Client: The target is a Nudix hydrolase domain-containing protein: MTLEQAGNVVRAVVVYDGRVLLVPDGDGWGLPAGTPEPAETAQATAARIVYEATGYLVDGTEPLEPGEAAGETAVVCRLLSESPSSGGRLTPDQLRWTPMEETTGTPLPAPVRTYLQGHTPV

The starting nanobody is: EVQLVESGGGVVQPGGSLRLSCAASGFTISENDPYWYRQAAGIERELIATILSSGTALYVDSVKGRFTISRDNSENTMYLQMNSLRAEDTGLYYCARFRYDDELKKYWGQGTLVTVSS

Modelled complex:
């Protein structure tokens, strides 16, 4: 049994109506994130971590191609529920639906940055 | 090609139970995230539950603690166990499959009717 530090972190890119969901991350804001359970796909991991953190139900799509780092996978998610279910770990004021064009100052993984730049409406 | 067939609906008293089935063909249910929706008269379809590829079940508040979603991969079938039924659970219950191609009507079943009345 090895104690391995390299995790396979999944980050959820939840998009809706030109906005992306951000949650508290350190002193700022970032994507919902977590690690897979055994036998869990990246898509299912993203859906589960969003549900556990926020109560929203989402549909995980194809994972984005990884950047240069480092055990991270970003999954674009389509919002399925209009309102979050109760029981999410975060309160409503800890959720931020940020317009995609307003995320330039947010530290996001490079593949996510590229995705948002390609999908920002004009 | 993709087909979803719901069954198990019926008339039940408040507090009763029903078990719905959704038989899938044209795709593998364990490699997708299938959904249960319901529709009461005059209201838009309401998402109620999904089961993720890992087997993790997610629910909306209105059914948490009363409904249990599950699947049988060998039968390519999803189930919805409904307990403690209430009059407001009356409606047409659908299973659905969505993917990136967003062809919602192609991936709905016909629905199975649940009536909860005294």
């Amino acid at each position: 049994m090895t104690l391995e530090q390299a995790g396979n972190v999944v980050r959820a890119v939840v998009v809706y109506d030109g906005r992306v969901l951000l949650v508290p991350d350190g002193d700022g804001w970032g994507l919902p994130a977590g690690t897979p359970e055994p036998a869990e796909t990246a898509q299912a991991t993203a859906a589960r971590i969003v549900y556990e953190a926020t109560g929203y139900l989402v549909d995980g799509t194809e994972p984005l191609e990884p950047g240069e780092a480092a055990g991270e996978t970003a999954v674009v998610c389509r919002l399925l529920s209009e309102s979050p279910s109760s029981g999410g770990r975060l309160t409503p004021d800890q959720l931020r639906w940020t317009p995609m064009e307003e995320t330039t100052g947010t530290p996001l993984p490079a593949p996510v940055r590229t995705y948002l730049q390609g999908h920002t409406p004009v | 090609e993709v087909q979803l067939v719901e069954s198990g609906g019926g008339v039940v008293q408040p507090g009763g139970s029903l078990r719905l089935s959704c038989a899938a063909s044209g795709f593998t249910i364990s490699e997708n995230d299938p959904y249960w929706y319901r529709q009461a008269a005059g209201i838009e379809r309401e998402l109620i539950a999904t089961i993720l590829s890992s087997g993790t079940a997610l629910y909306v508040d209105s059914v948490k603690g009363r409904f249990t979603i599950s699947r049988d991969n060998s039968e390519n079938t999803m189930y919805l166990q409904m307990n403690s039924l209430r009059a407001e659970d009356t409606g047409l219950y659908y299973c659905a499959r969505f993917r990136y191609d967003d062809e919602l009507k192609k991936y709905w079943g016909q629905g199975t009717l649940v009536t909860v009345s005294s």

Consultant: The structures are computed, so every effect on binding is a prediction, not a measurement.

Client: Numbering sequentially along each chain, what does L58R in the binder's CDR2 do?

Consultant: It is predicted to diminish binding. L58 rests against the target's Y51 and L57, whereas the arginine variant has no reliable placement. A charged side chain probably suits that hydrophobic patch poorly.

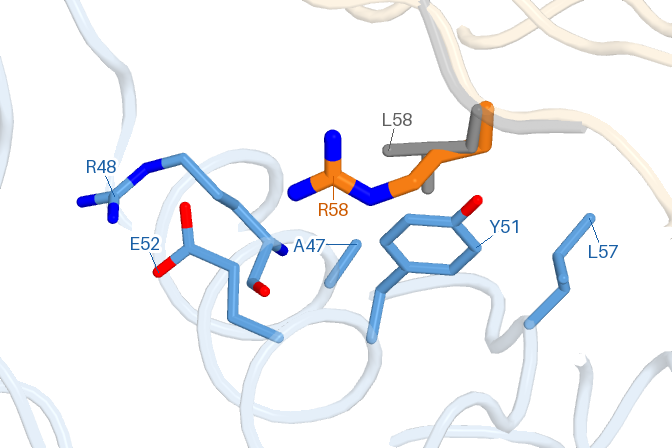
L58R is overlaid on the earlier pose, with the old side chain gray, the new one orange and target residues, including Y51 and L57, blue. Only one of the repeated predictions is pictured each time, with dashes for its possible hydrogen bonds; a bond that most other predictions lack is treated as absent in the text.

Client: What about S53Y, also in CDR2?

Consultant: This variant is a poorer predicted binder. S53 hydrogen-bonds to the target's T41, and with tyrosine the binding arrangement becomes uncertain. The ring may be too bulky here.

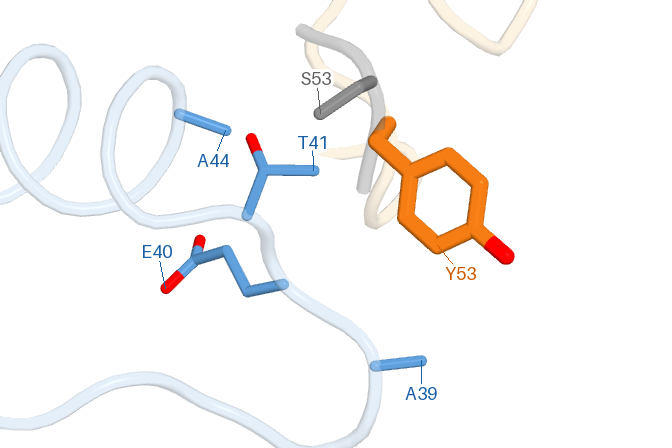
S53Y is shown beside target residues A39, E40, T41 and A44.

Client: And its neighbor, L52Y?

Consultant: Affinity is expected to fall. L52 lies against A44, A47 and R48 on a target helix. The variant gives no dependable pose, but leucine plausibly fits that surface better than a large aromatic ring does.

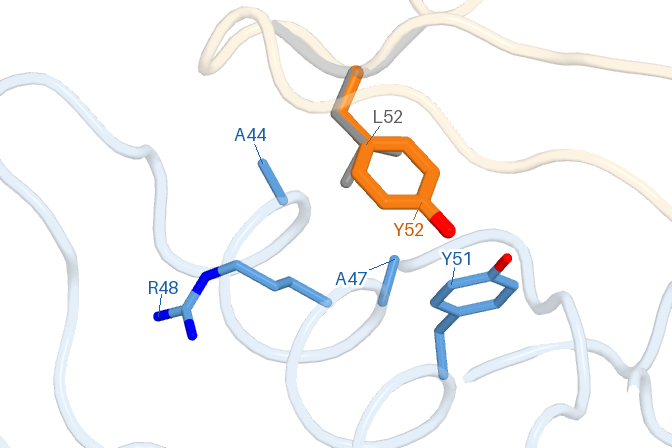
L52Y is overlaid on the earlier pose near target A44, A47 and R48.

Client: How does S54D/Y100G, spanning CDR2 and CDR3, fare?

Consultant: The pair is predicted to diminish binding. Originally S54 touches the target's E40, and Y100 its E62; the variant cannot be placed with confidence. Aspartate may repel E40 and glycine removes a packing surface, but their effects cannot be separated.

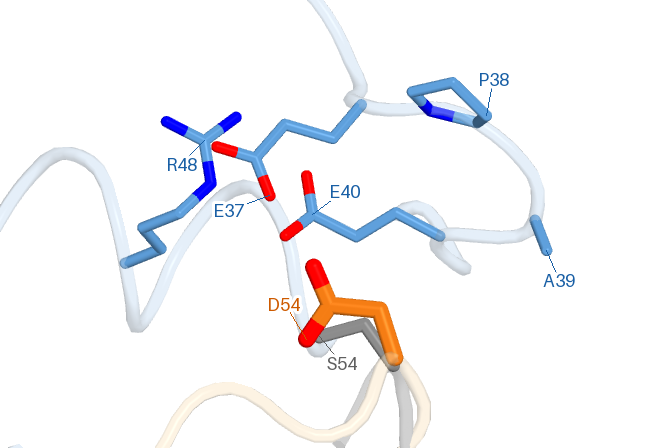
S54D is overlaid on the earlier pose near target E37, E40 and R48.

Client: What happens with L52V/Y100L?

Consultant: It is expected to reduce affinity. No trustworthy complex emerges. Valine may fall short of the helix that L52 reaches, or leucine may replace Y100 poorly against the target's E62.

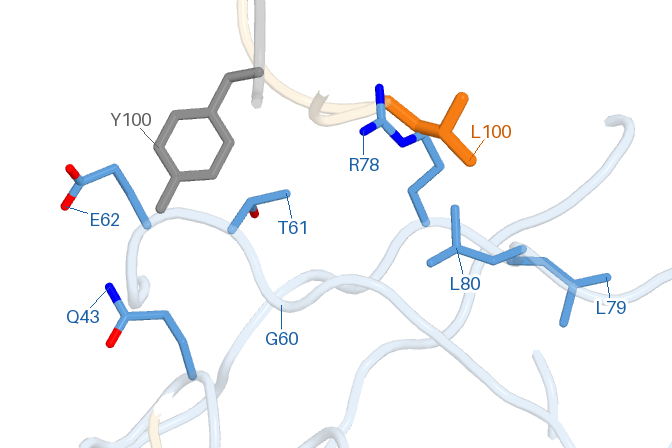
Y100L is overlaid on the earlier pose near target T61, E62 and R78.

Client: And S54E/Y100R?

Consultant: That makes a poorer predicted binder. Its placement is unresolved, so the fate of the contacts with target E40 and E62 is unknown. Arginine might seem suited to E62, but any benefit could be outweighed by putting glutamate beside E40.

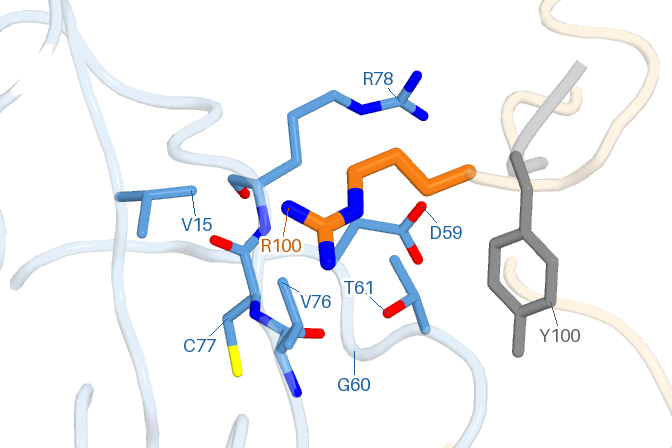
Y100R is overlaid on the earlier pose near target D59, T61 and R78.

Client: What does Y100F do alone?

Consultant: Predicted binding is essentially unchanged, so the starting design remains the incumbent. The ring now lies against the target's T61 instead of E62, and the tyrosine hydroxyl appears dispensable.

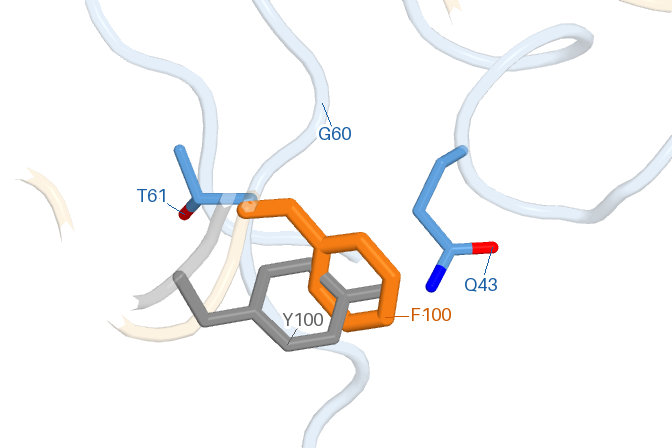
Y100F is shown near target Q43, G60 and T61, with the old binder overlaid on the new pose.

Client: How about S53N?

Consultant: It is predicted to boost binding and becomes the incumbent. Where serine hydrogen-bonds to the target's T41, asparagine bonds to the backbone of both A39 and T41 and also nestles against T41. Its longer reach and amide group seem well matched to this loop. Elsewhere, binder F98 gains contact with target R78, while binder K64 loses its hydrogen bond to target Y51.

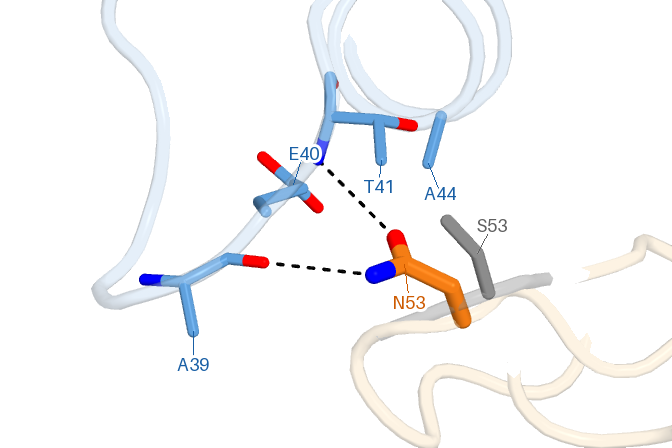
S53N is shown with target A39, E40, T41 and A44.

Client: What follows from P34M in CDR1?

Consultant: This change is expected to enhance affinity, and it joins S53N in the incumbent. Neither proline nor methionine steadily touches the target, and packing is lost between binder L52 and target A47 and between binder F98 and target R78. The contacts do not explain the gain.

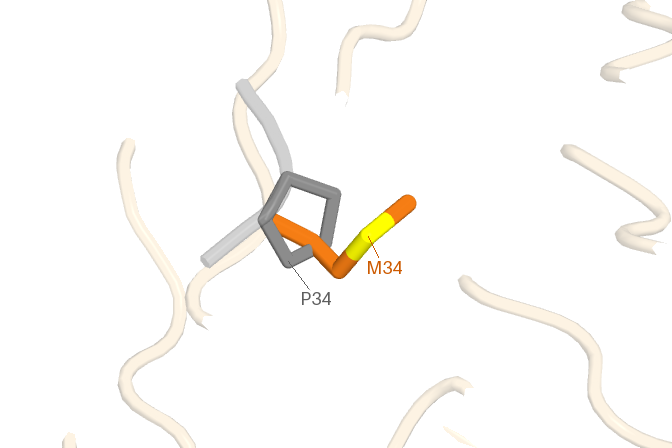
P34M is shown with no target residue close enough to draw.

Client: And Y35Q, next along CDR1?

Consultant: The variant is a far poorer predicted binder. Y35 hydrogen-bonds to the target's D59 and leans on its L80. With glutamine there is no convincing pose; an amide can form hydrogen bonds, but probably cannot reproduce the ring's reach and packing.

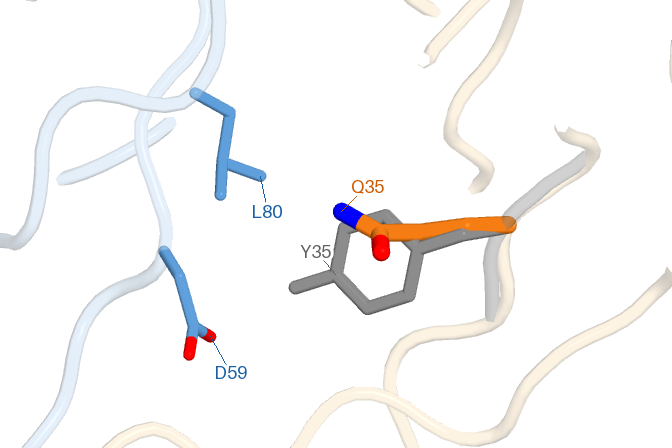
Y35Q is overlaid on the earlier pose beside target D59 and L80.

Client: What about S54E by itself?

Consultant: It is expected to reduce affinity sharply. In the incumbent, S54 both touches and hydrogen-bonds to the target's E40. The variant's arrangement is uncertain, but a larger, negative side chain beside E40 is a likely cause, consistent with both earlier pairs that put an acid here.

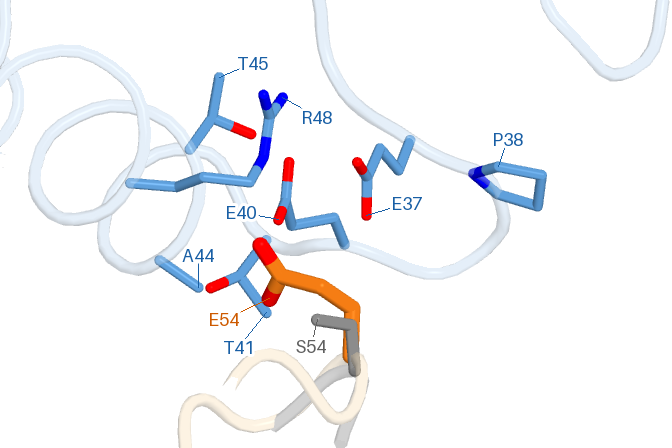
S54E is overlaid on the earlier pose near target E37, E40 and R48.

Client: How does F98R/L104Y in CDR3 compare?

Consultant: It is a better predicted binder, and both changes enter the incumbent. F98 lies against the target's D59 and L80, whereas R98 forms a salt bridge with D59 and a hydrogen bond to the G60 backbone. L104 only grazes target R78, while Y104 packs against it.

Binder K106 also gains a salt bridge with D59, binder D33 no longer sits close to that like charge, and binder Y100 loses contact with target T61. Better charge pairing and broader packing probably help, though neither change can take the credit alone.

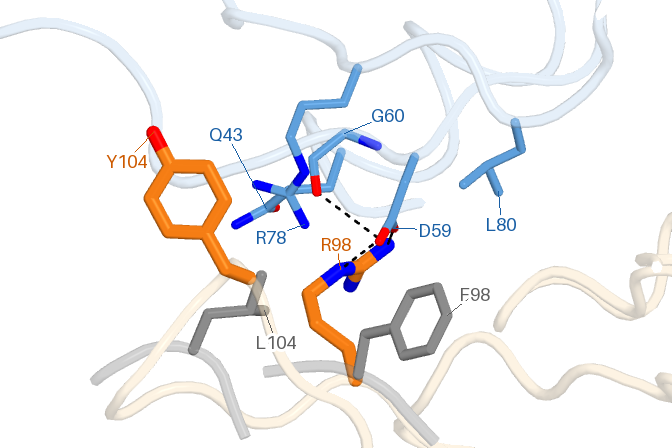
F98R/L104Y is shown with target D59, G60, R78 and L80.

Client: What if N53S puts the serine back?

Consultant: That is predicted to diminish binding greatly. Serine merely brushes the target's T41 and A44, without asparagine's bonds to the A39 and T41 backbone. Binder D33 also loses contact with A44, although L52 regains target A47. This supports the idea that the amide anchors CDR2.

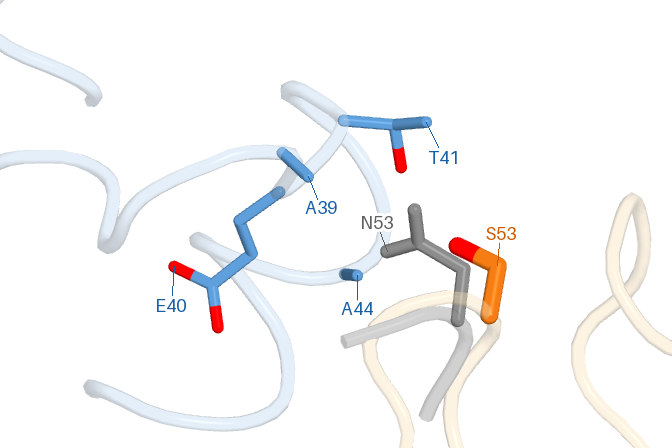
N53S is shown beside target A39, T41 and A44.

Client: And N53L?

Consultant: Expected affinity drops steeply, and the binder has no well-defined position on the target. Leucine is close to asparagine in size, but its side chain cannot hydrogen-bond to the target backbone, so filling the space seems insufficient.

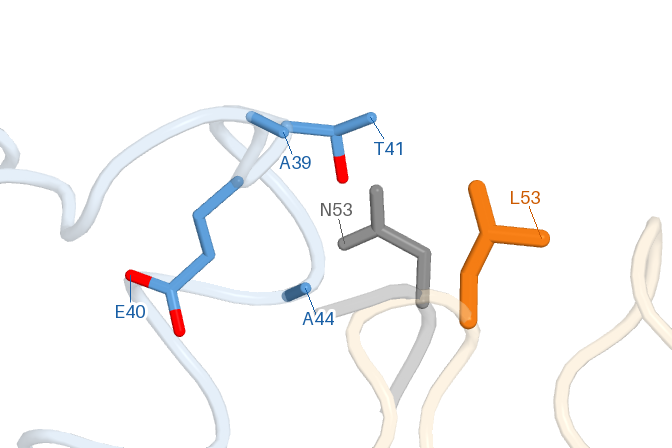
N53L is shown near target A39, E40 and T41.

Client: What about N53K?

Consultant: It gives a much poorer predicted binder, with no credible pose to inspect. Although the target's E40 is nearby, a long, flexible lysine apparently cannot substitute for the compact amide's bonds to A39 and T41.

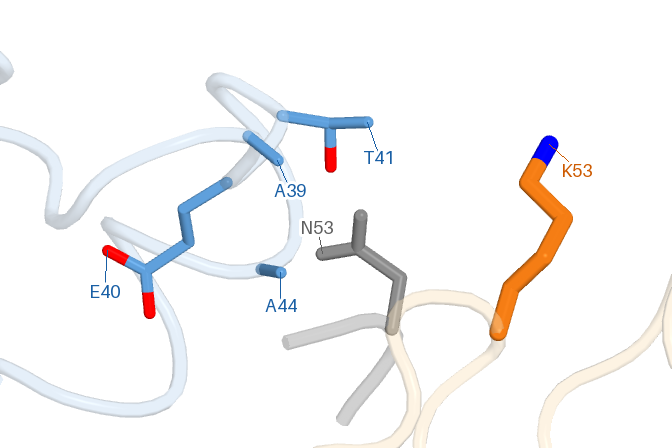
N53K is shown with target A39, E40, T41 and A44.

Client: How does D33N/K105D, in CDR1 and CDR3, turn out?

Consultant: The pair is expected to reduce affinity. N33 touches the target's A44 just as D33 does, and binder position 105 has no lasting target contact either way. Its neighbors are affected, however: Y104 loses its packing with target R78, and K106 its salt bridge with target D59. The charge reversal may shift CDR3, but this variant does not isolate it.

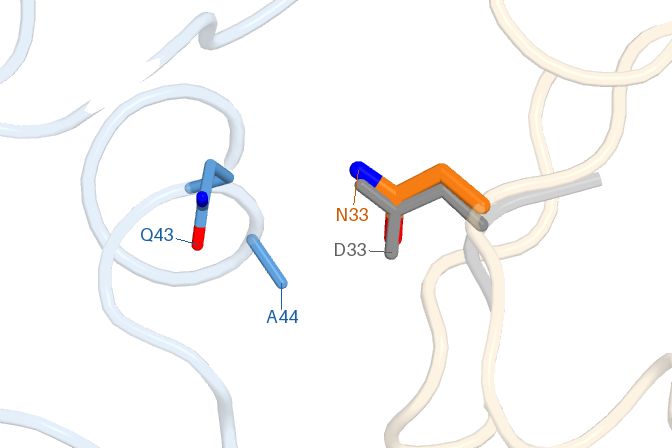
D33N is shown beside target Q43 and A44.

Client: And N53S/Y104K?

Consultant: Binding is predicted to diminish greatly. S53 again only skims the target's T41 and A44, and binder D33 loses A44. K104 gives up tyrosine's packing against target R78, perhaps through charge repulsion, and R98 loses its bonds to target D59 and G60. Since N53S alone is already very costly, lysine's share is unclear.

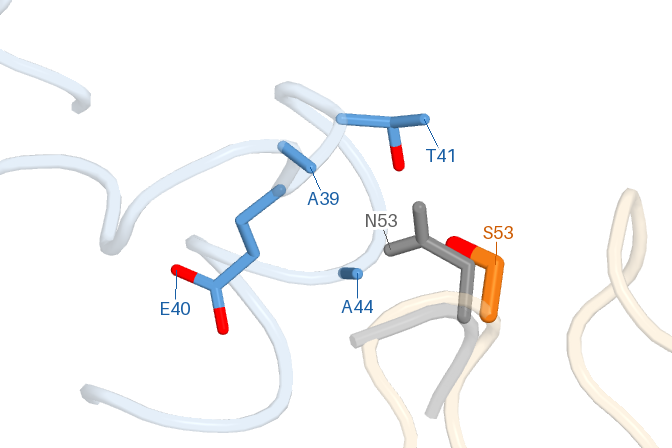
The N53S change of this pair is shown near target A39, T41 and A44.

Client: What does Y59R in CDR2 do?

Consultant: It yields a poorer predicted binder. The hydrogen bonds to target Y51 and S85 persist, as they use this residue's backbone. Binder N53 loses its packing against target T41, but the contacts at position 59 do not explain the decline.

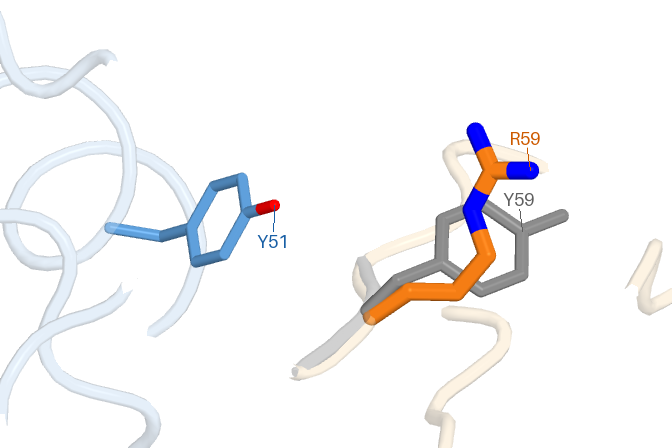
Y59R is shown beside target Y51.

Client: Which design comes out best overall?

Consultant: The incumbent carrying P34M/S53N/F98R/L104Y is a far better predicted binder than the start, with a confidently modeled interface. Its sequence is: EVQLVESGGGVVQPGGSLRLSCAASGFTISENDMYWYRQAAGIERELIATILNSGTALYVDSVKGRFTISRDNSENTMYLQMNSLRAEDTGLYYCARRRYDDEYKKYWGQGTLVTVSS

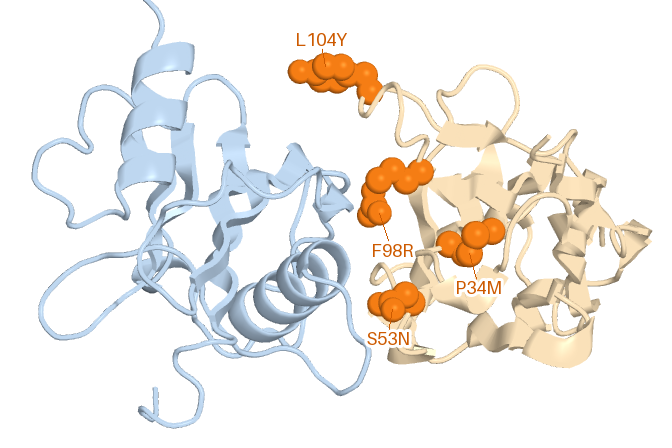
The whole final complex is shown with the target pale blue, the binder pale orange and the side chains changed by P34M/S53N/F98R/L104Y as orange spheres.

Client: So what does this target want from a binder?

Consultant: The predictions favor asparagine at binder position 53 to bond with the target backbone at A39 and T41, and a small, neutral polar residue at 54 beside target E40. They favor leucines at 52 and 58, against the target helix and the Y51 and L57 patch, and tyrosine at 35 to span target D59 and L80. The binder's framework also takes part, though it is untested here: L47 meets target L57 and L80, while D61 and K64 bond to target S86.

In CDR3, the favored combination is arginine at 98, joining K106 around target D59, and tyrosine at 104 against target R78. Binder position 100 accepts tyrosine or phenylalanine, while M34 and Y59 are preferred for reasons the contacts leave open.

The predictions argue against acids at 54, arginine at 58 or 59, tyrosine at 52, glutamine at 35, and serine, tyrosine, leucine or lysine at 53.